Designing a minibinder for a Vibrionaceae fructose phosphotransferase

The target is protein-N(pi)-phosphohistidine--D-fructose phosphotransferase from Vibrionaceae, possibly a single domain of it. The binding site spans a helix and neighbouring loops, and the binder has 87 residues. All structures and outcomes here are computed predictions, not measurements.

Target sequence: MKVVAITACHTGIAHCYMAADRLVEAARTLNIQIKVETQGAMGIENKISEREFDSADHILLATEITPSESDRYAGKTLTITSVQEAINHPIALLKKFK

Starting binder: SSPAAELVRLLREDVEGTLAEVEAEPDDEDLVKTARRVLREAEEKLREIERRIGRPSREEREAIRELRAAIRRLERLLDRLEREFAS

Co-folded model of the target and the binder:
Amino acid sequence: MKVVAITACHTGIAHCYMAADRLVEAARTLNIQIKVETQGAMGIENKISEREFDSADHILLATEITPSESDRYAGKTLTITSVQEAINHPIALLKKFK
Amino acid sequence: SSPAAELVRLLREDVEGTLAEVEAEPDDEDLVKTARRVLREAEEKLREIERRIGRPSREEREAIRELRAAIRRLERLLDRLEREFAS
């Protein structure tokens, strides 16, 4: 099972990094493949391609702000949550996909 | 106000928030690793902002000074905790 996630916050570091690291750790525990992009005023890191959105089984948005470059996943089913939820309960979030 | 100064203030809030989170869970080694990454990226982004603005205004200098102070506080905490984990 492949998951792609965007963490989007005001700067794109701090809480985005925390959320991304927590999601990667939780995915490892659940034996889920994951790629996590971070976004914010400082730019986009670990950017997910349109092809990667197309091939993913699940798309997770963990956001404080509206993510940019959303055409990459236009029309796709999204799971939307907060950055804080991804930091605090990453295993619970990813278990919903199983 | 200056867009650059506002961005520097947002970085400062991130660094201060990270400091508070590490202080609340100082035994969480994974949090400390993430906080070290936040510190490195905050330093890198500050250098990038400084290059872009060149000669900073008074407002920008004040925001930069406050961010640097927050960075040093987080760095001292992380240095201490990392030493404690190693012992």

Each trial edits the best design so far and is compared with it.

1. What do Asp14→His and Thr18→Met do in the binder's first helix? Predicted affinity is lower. Asp14 originally hydrogen-bonds to the target's Thr11 and touches its Ala14, while Thr18 rests on its Met18. The variant has no reliable pose, perhaps because the larger side chains fit poorly.

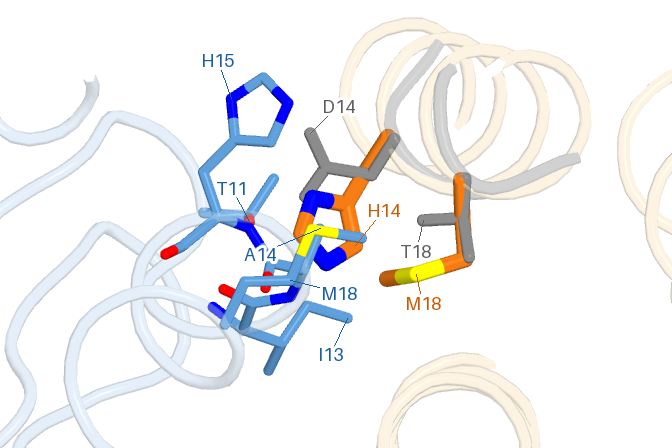
Asp14→His and Thr18→Met, overlaid on the earlier pose near the target's Thr11, Ala14 and Met18, with old side chains gray, new ones orange and target residues blue. Only one of the repeated predictions is pictured each time, with dashes for its possible hydrogen bonds; the text follows the consensus of the predictions, so the two can differ.

2. How do Arg37→Leu and Lys45→Glu fare in the second helix? The variant ranks lower and cannot be placed confidently. Leucine cannot keep Arg37's salt bridge to the target's Asp21, and Lys45, which lies against the target's Met42, reverses charge. Either change could matter.

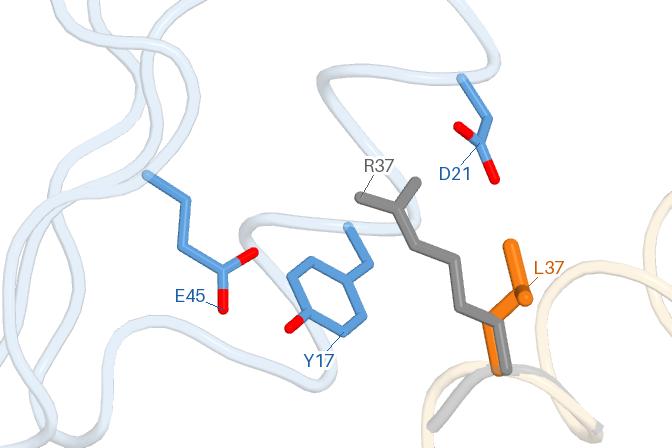
Arg37→Leu, overlaid on the earlier pose near the target's Tyr17 and Asp21.

3. What if Lys45→Glu is paired with Pro26→Val, in the binder's loop? This underperforms in silico, with no dependable pose. Pro26 has no steady target contact, though it may shape the loop. Both variants with glutamate at 45 rank lower, suggesting repulsion from the target's own Glu45.

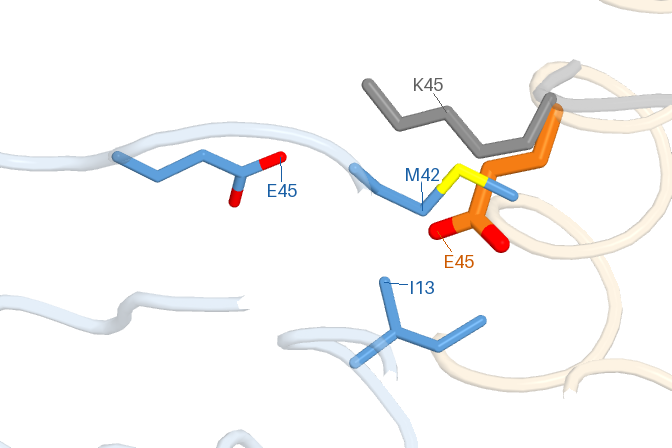
Lys45→Glu, overlaid on the earlier pose near the target's Met42 and Glu45.

4. What comes of Leu11→Met in the first helix with Arg37→Tyr in the second? Predicted affinity is lower, and the pose is uncertain. The original Leu11 nestles against the target's Ile13 and Met42. Methionine stays hydrophobic, but tyrosine gives up the charge pairing with the target's Asp21, a possible cause.

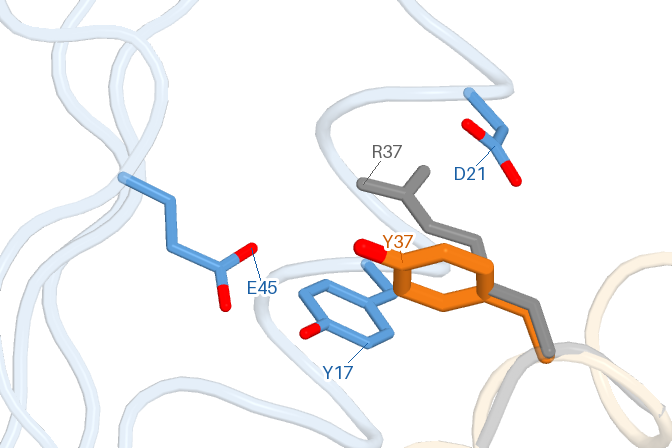
Arg37→Tyr, overlaid on the earlier pose near the target's Tyr17 and Asp21.

5. How does the first helix take Leu7→Glu and Leu10→Arg? The variant ranks higher and becomes the best design so far. Position 7 leaves the target's Met42, and position 10 moves from grazing its Thr11 to grazing its Ala41 and Met42. The pose shifts: the binder's Asp14 trades the target's Thr11 for Ala41, and the binder's Glu21 gains a hydrogen bond to the target's Ala14 backbone. This reseating may explain the gain.

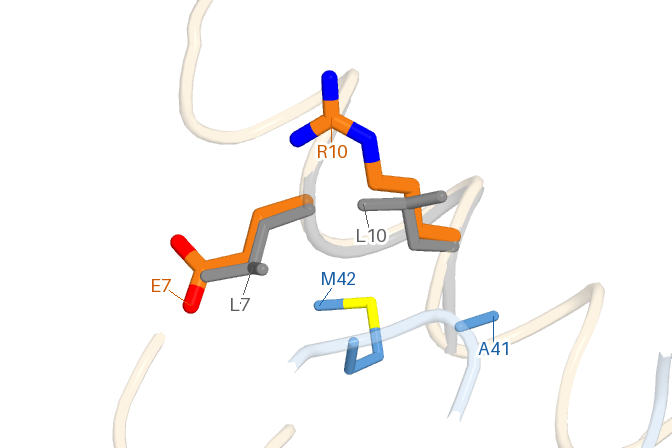
Leu7→Glu and Leu10→Arg near the target's Ala41 and Met42, with the old binder overlaid on the new pose.

6. What follows from Glu25→Asp in the loop and Leu31→Gln in the second helix? Predicted affinity is much lower, and no trustworthy pose emerges. Glu25 hydrogen-bonds to the target's His15, and Leu31 covers its Ala14, His15 and Met18. Aspartate may fall short, while polar glutamine may suit that largely hydrophobic patch poorly.

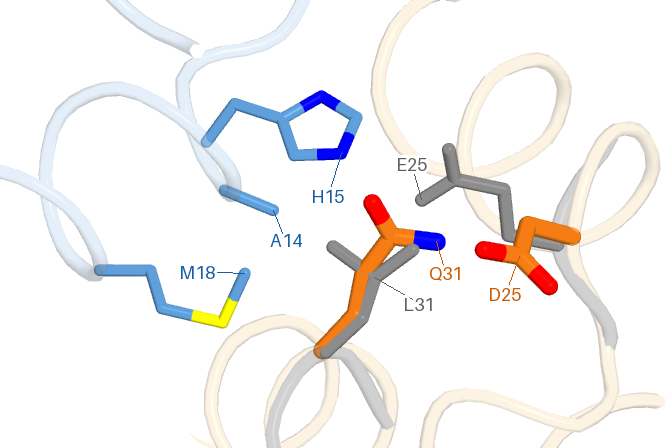
Leu31→Gln and Glu25→Asp, overlaid on the earlier pose near the target's Ala14, His15 and Met18.

7. What about Leu11→Phe in the first helix and Glu41→Arg in the second? The pair outperforms by a wide margin in silico and is carried forward. Phenylalanine, like leucine, rests on the target's Met42. Arginine keeps the hydrogen bond to the target's Tyr17 and turns a like-charge encounter with its Glu45 into a salt bridge. That plausibly helps, although neither edit is tested alone.

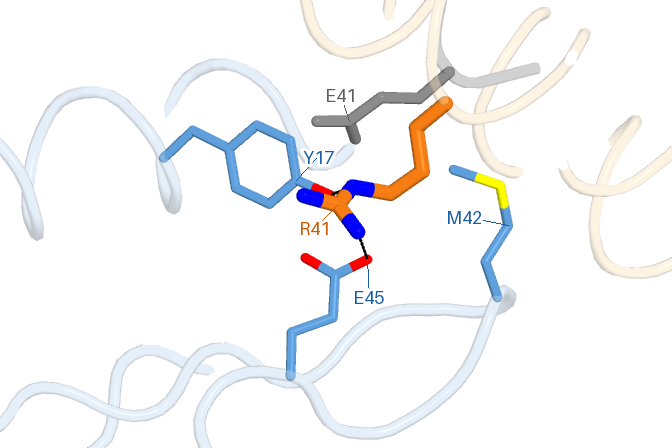
Glu41→Arg beside the target's Tyr17, Met42 and Glu45.

8. How do Leu31→Met and Arg41→Met affect the second helix? The design ranks far lower. Met31 still touches the target's His15 and Met18 but loses its Ala14. Met41 keeps surface contact without the hydrogen bond to the target's Tyr17 or the salt bridge to its Glu45. The binder's Glu25 also releases the target's His15, so several losses may add up.

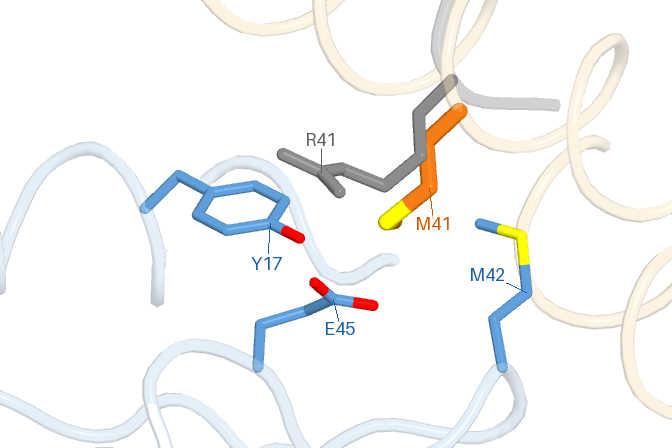
Arg41→Met beside the target's Tyr17, Met42 and Glu45.

9. What happens with Phe11→Leu, a reversion, and Glu48→Arg in the second helix? Predicted affinity is higher, and both edits are kept. Leu11 still meets the target's Met42, so the ring seems dispensable. Position 48 makes no steady contact before or after. However, the binder's Lys45 gains a salt bridge to the target's Glu45 and its Glu7 reaches the target's Met42, suggesting an indirect benefit.

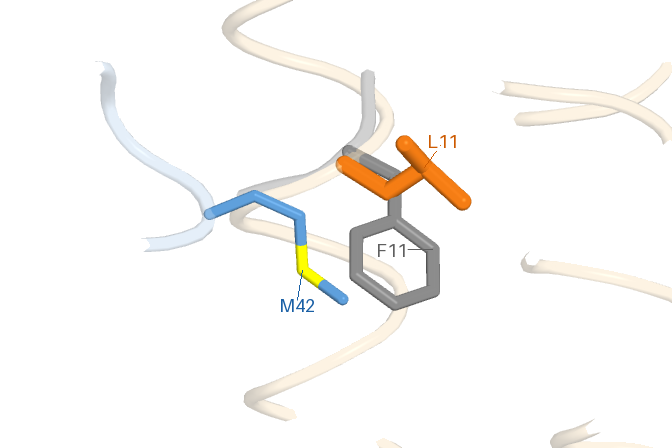
Phe11→Leu beside the target's Met42.

10. What is the effect of Arg10→Ile in the first helix and Asp28→Ile in the loop? The variant underperforms heavily in silico. Ile10 retains contact with the target's Ala41 and Met42, while position 28 loses a faint touch on its Met18. The binder's Glu13 and Asp14 part from the target's Ala41 and Ile13, respectively. These modest changes do not clearly explain the drop.

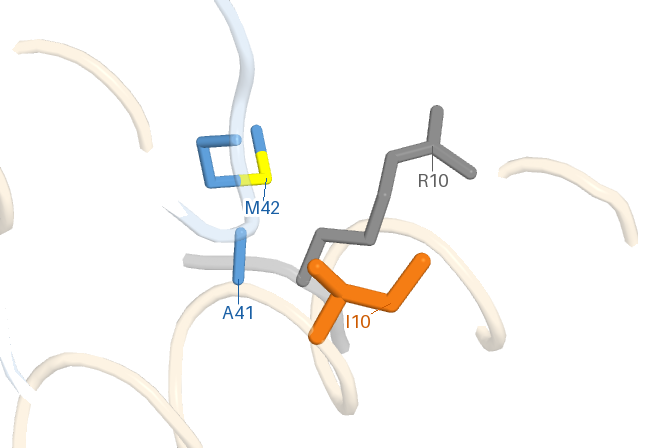
Arg10→Ile beside the target's Ala41 and Met42.

11. How do Thr18→Val in the first helix and Lys45→Phe in the second compare? They rank far lower, in a different pose. Position 18 only brushes the target with either residue. Phe45 exchanges the target's Met42 and the salt bridge to its Glu45 for its Ile13 and Ala41, perhaps drawing the binder out of place.

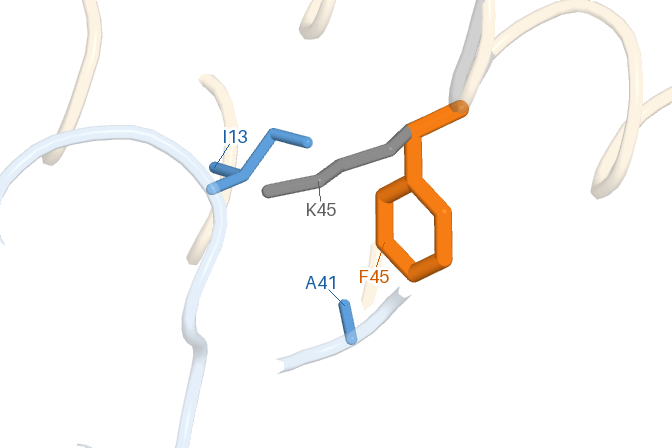
Lys45→Phe near the target's Ile13 and Ala41, with the old binder overlaid on the new pose.

12. What do Glu13→Phe in the first helix and Asp28→Gln in the loop bring? Predicted affinity is lower. Position 13 still leans on the target's Ala41, and position 28 still skims its Met18. Both edits remove a negative charge, but the contacts leave the result unexplained.

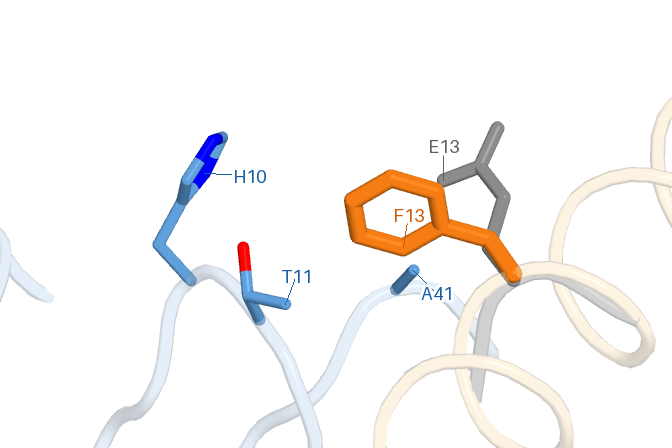
Glu13→Phe beside the target's His10, Thr11 and Ala41.

13. Where do Asp14→Glu and Arg41→Asn, one in each helix, leave the design? It ranks about the same, and the edits are not kept. Asp14 hydrogen-bonds to the target's backbone at Ala41 and Met42; the longer glutamate holds only the latter bond. Asn41 grazes the target's Tyr17 and loses the salt bridge to its Glu45. That bridge therefore seems optional here, unless Glu14 compensates.

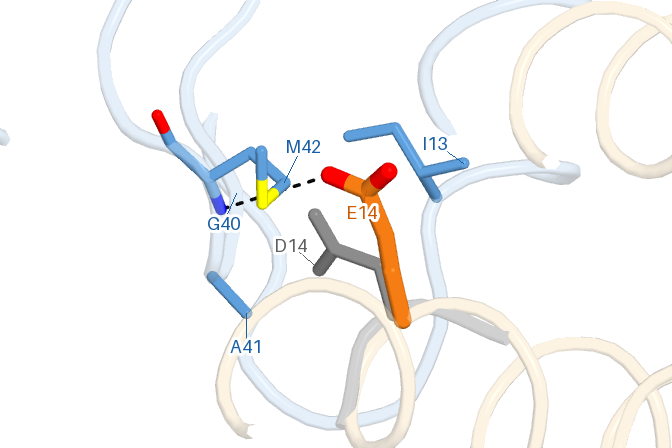
Asp14→Glu beside the target's Ile13, Gly40, Ala41 and Met42.

14. What results from Glu21→Arg in the first helix and Asp30→Tyr in the second? Predicted affinity is far lower, and the pose shifts. Glu21 hydrogen-bonds to the target's backbone at Ile13, Ala14 and His15, and to the His15 side chain. Arginine keeps only the side-chain bond, probably because backbone NH groups at a helix start need an acceptor. Tyr30 touches the target's Glu25 but forfeits the salt bridge to its Arg22.

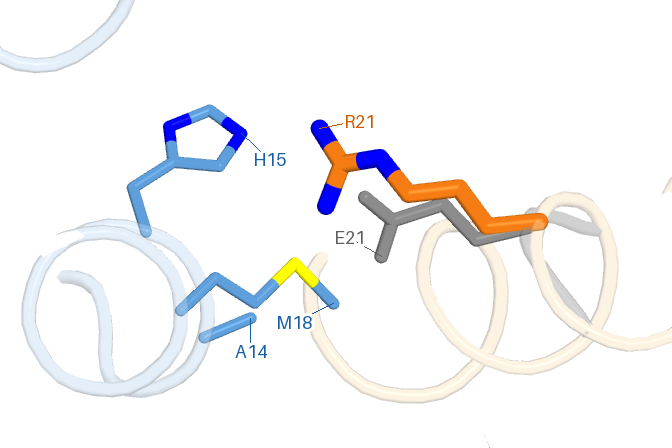
Glu21→Arg near the target's Ala14, His15 and Met18, with the old binder overlaid on the new pose.

15. How does the binder respond to Glu21→Ile with Lys45→Phe? It underperforms sharply in silico, and the pose moves. Ile21 lies against the target's His15 and Met18 without glutamate's hydrogen bonds. Phe45 touches the target's Ile13, Tyr17 and Met42 but cannot pair with its Glu45. Hydrophobic contact apparently fails to replace these polar links.

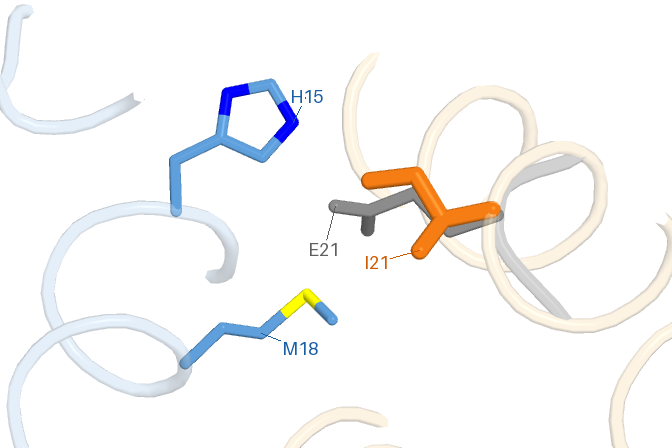
Glu21→Ile near the target's His15 and Met18, with the old binder overlaid on the new pose.

16. What do Asp14→Gln in the first helix and Glu25→Leu in the loop change? The variant ranks much lower, with no credible pose. Neutral glutamine may hold the target's Ala41 and Met42 backbone less well than aspartate, and leucine cannot hydrogen-bond to the target's His15.

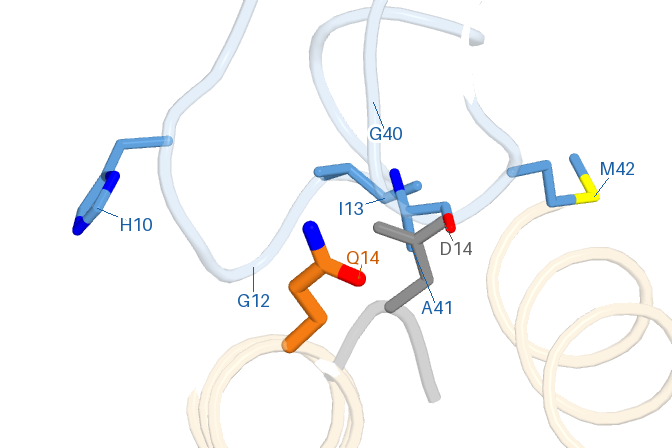
Asp14→Gln, overlaid on the earlier pose near the target's Ile13, Gly40, Ala41 and Met42.

The overall best comes from trial 9, carrying Leu7→Glu, Leu10→Arg, Glu41→Arg and Glu48→Arg. Its modelled interface is confident, and it ranks far higher than the start.

Final binder: SSPAAEEVRRLREDVEGTLAEVEAEPDDEDLVKTARRVLRRAEEKLRRIERRIGRPSREEREAIRELRAAIRRLERLLDRLEREFAS

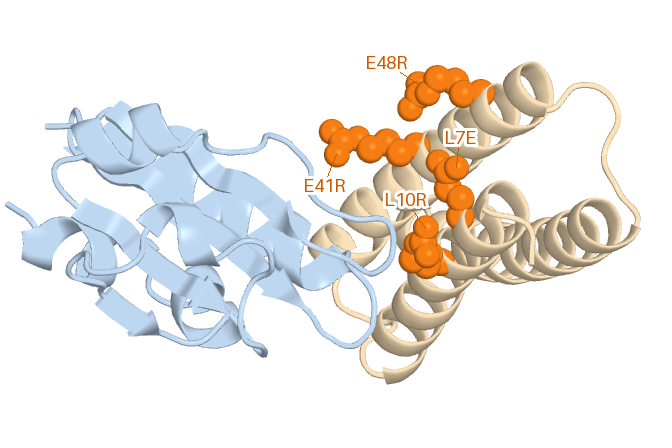
The final complex, with the target pale blue, the binder pale orange and side chains that differ from the start as orange spheres.

What does this target want? Since edits come in pairs, individual preferences are inferences. The predictions favor acidic binder residues at the target's backbone: Glu21 at Ile13 through His15, and Asp14, or possibly glutamate, at Ala41 and Met42. The binder's Glu25 adds a hydrogen bond to the target's His15.

They also favor matched charges, with the binder's Asp30 facing the target's Arg22, Arg37 facing its Asp21, and Lys45 and, less critically, Arg41 facing its Glu45. For packing, the binder's Leu31, Thr34 and Val38 cover the target's Ala14, Tyr17 and Met18 between them, while its Leu11 and the long side chains of Glu7 and Arg10 meet the target's Met42. The predictions argue against acids near the target's Glu45, replacing the binder's Leu31 with glutamine or methionine, and trading its polar anchors for hydrophobic bulk.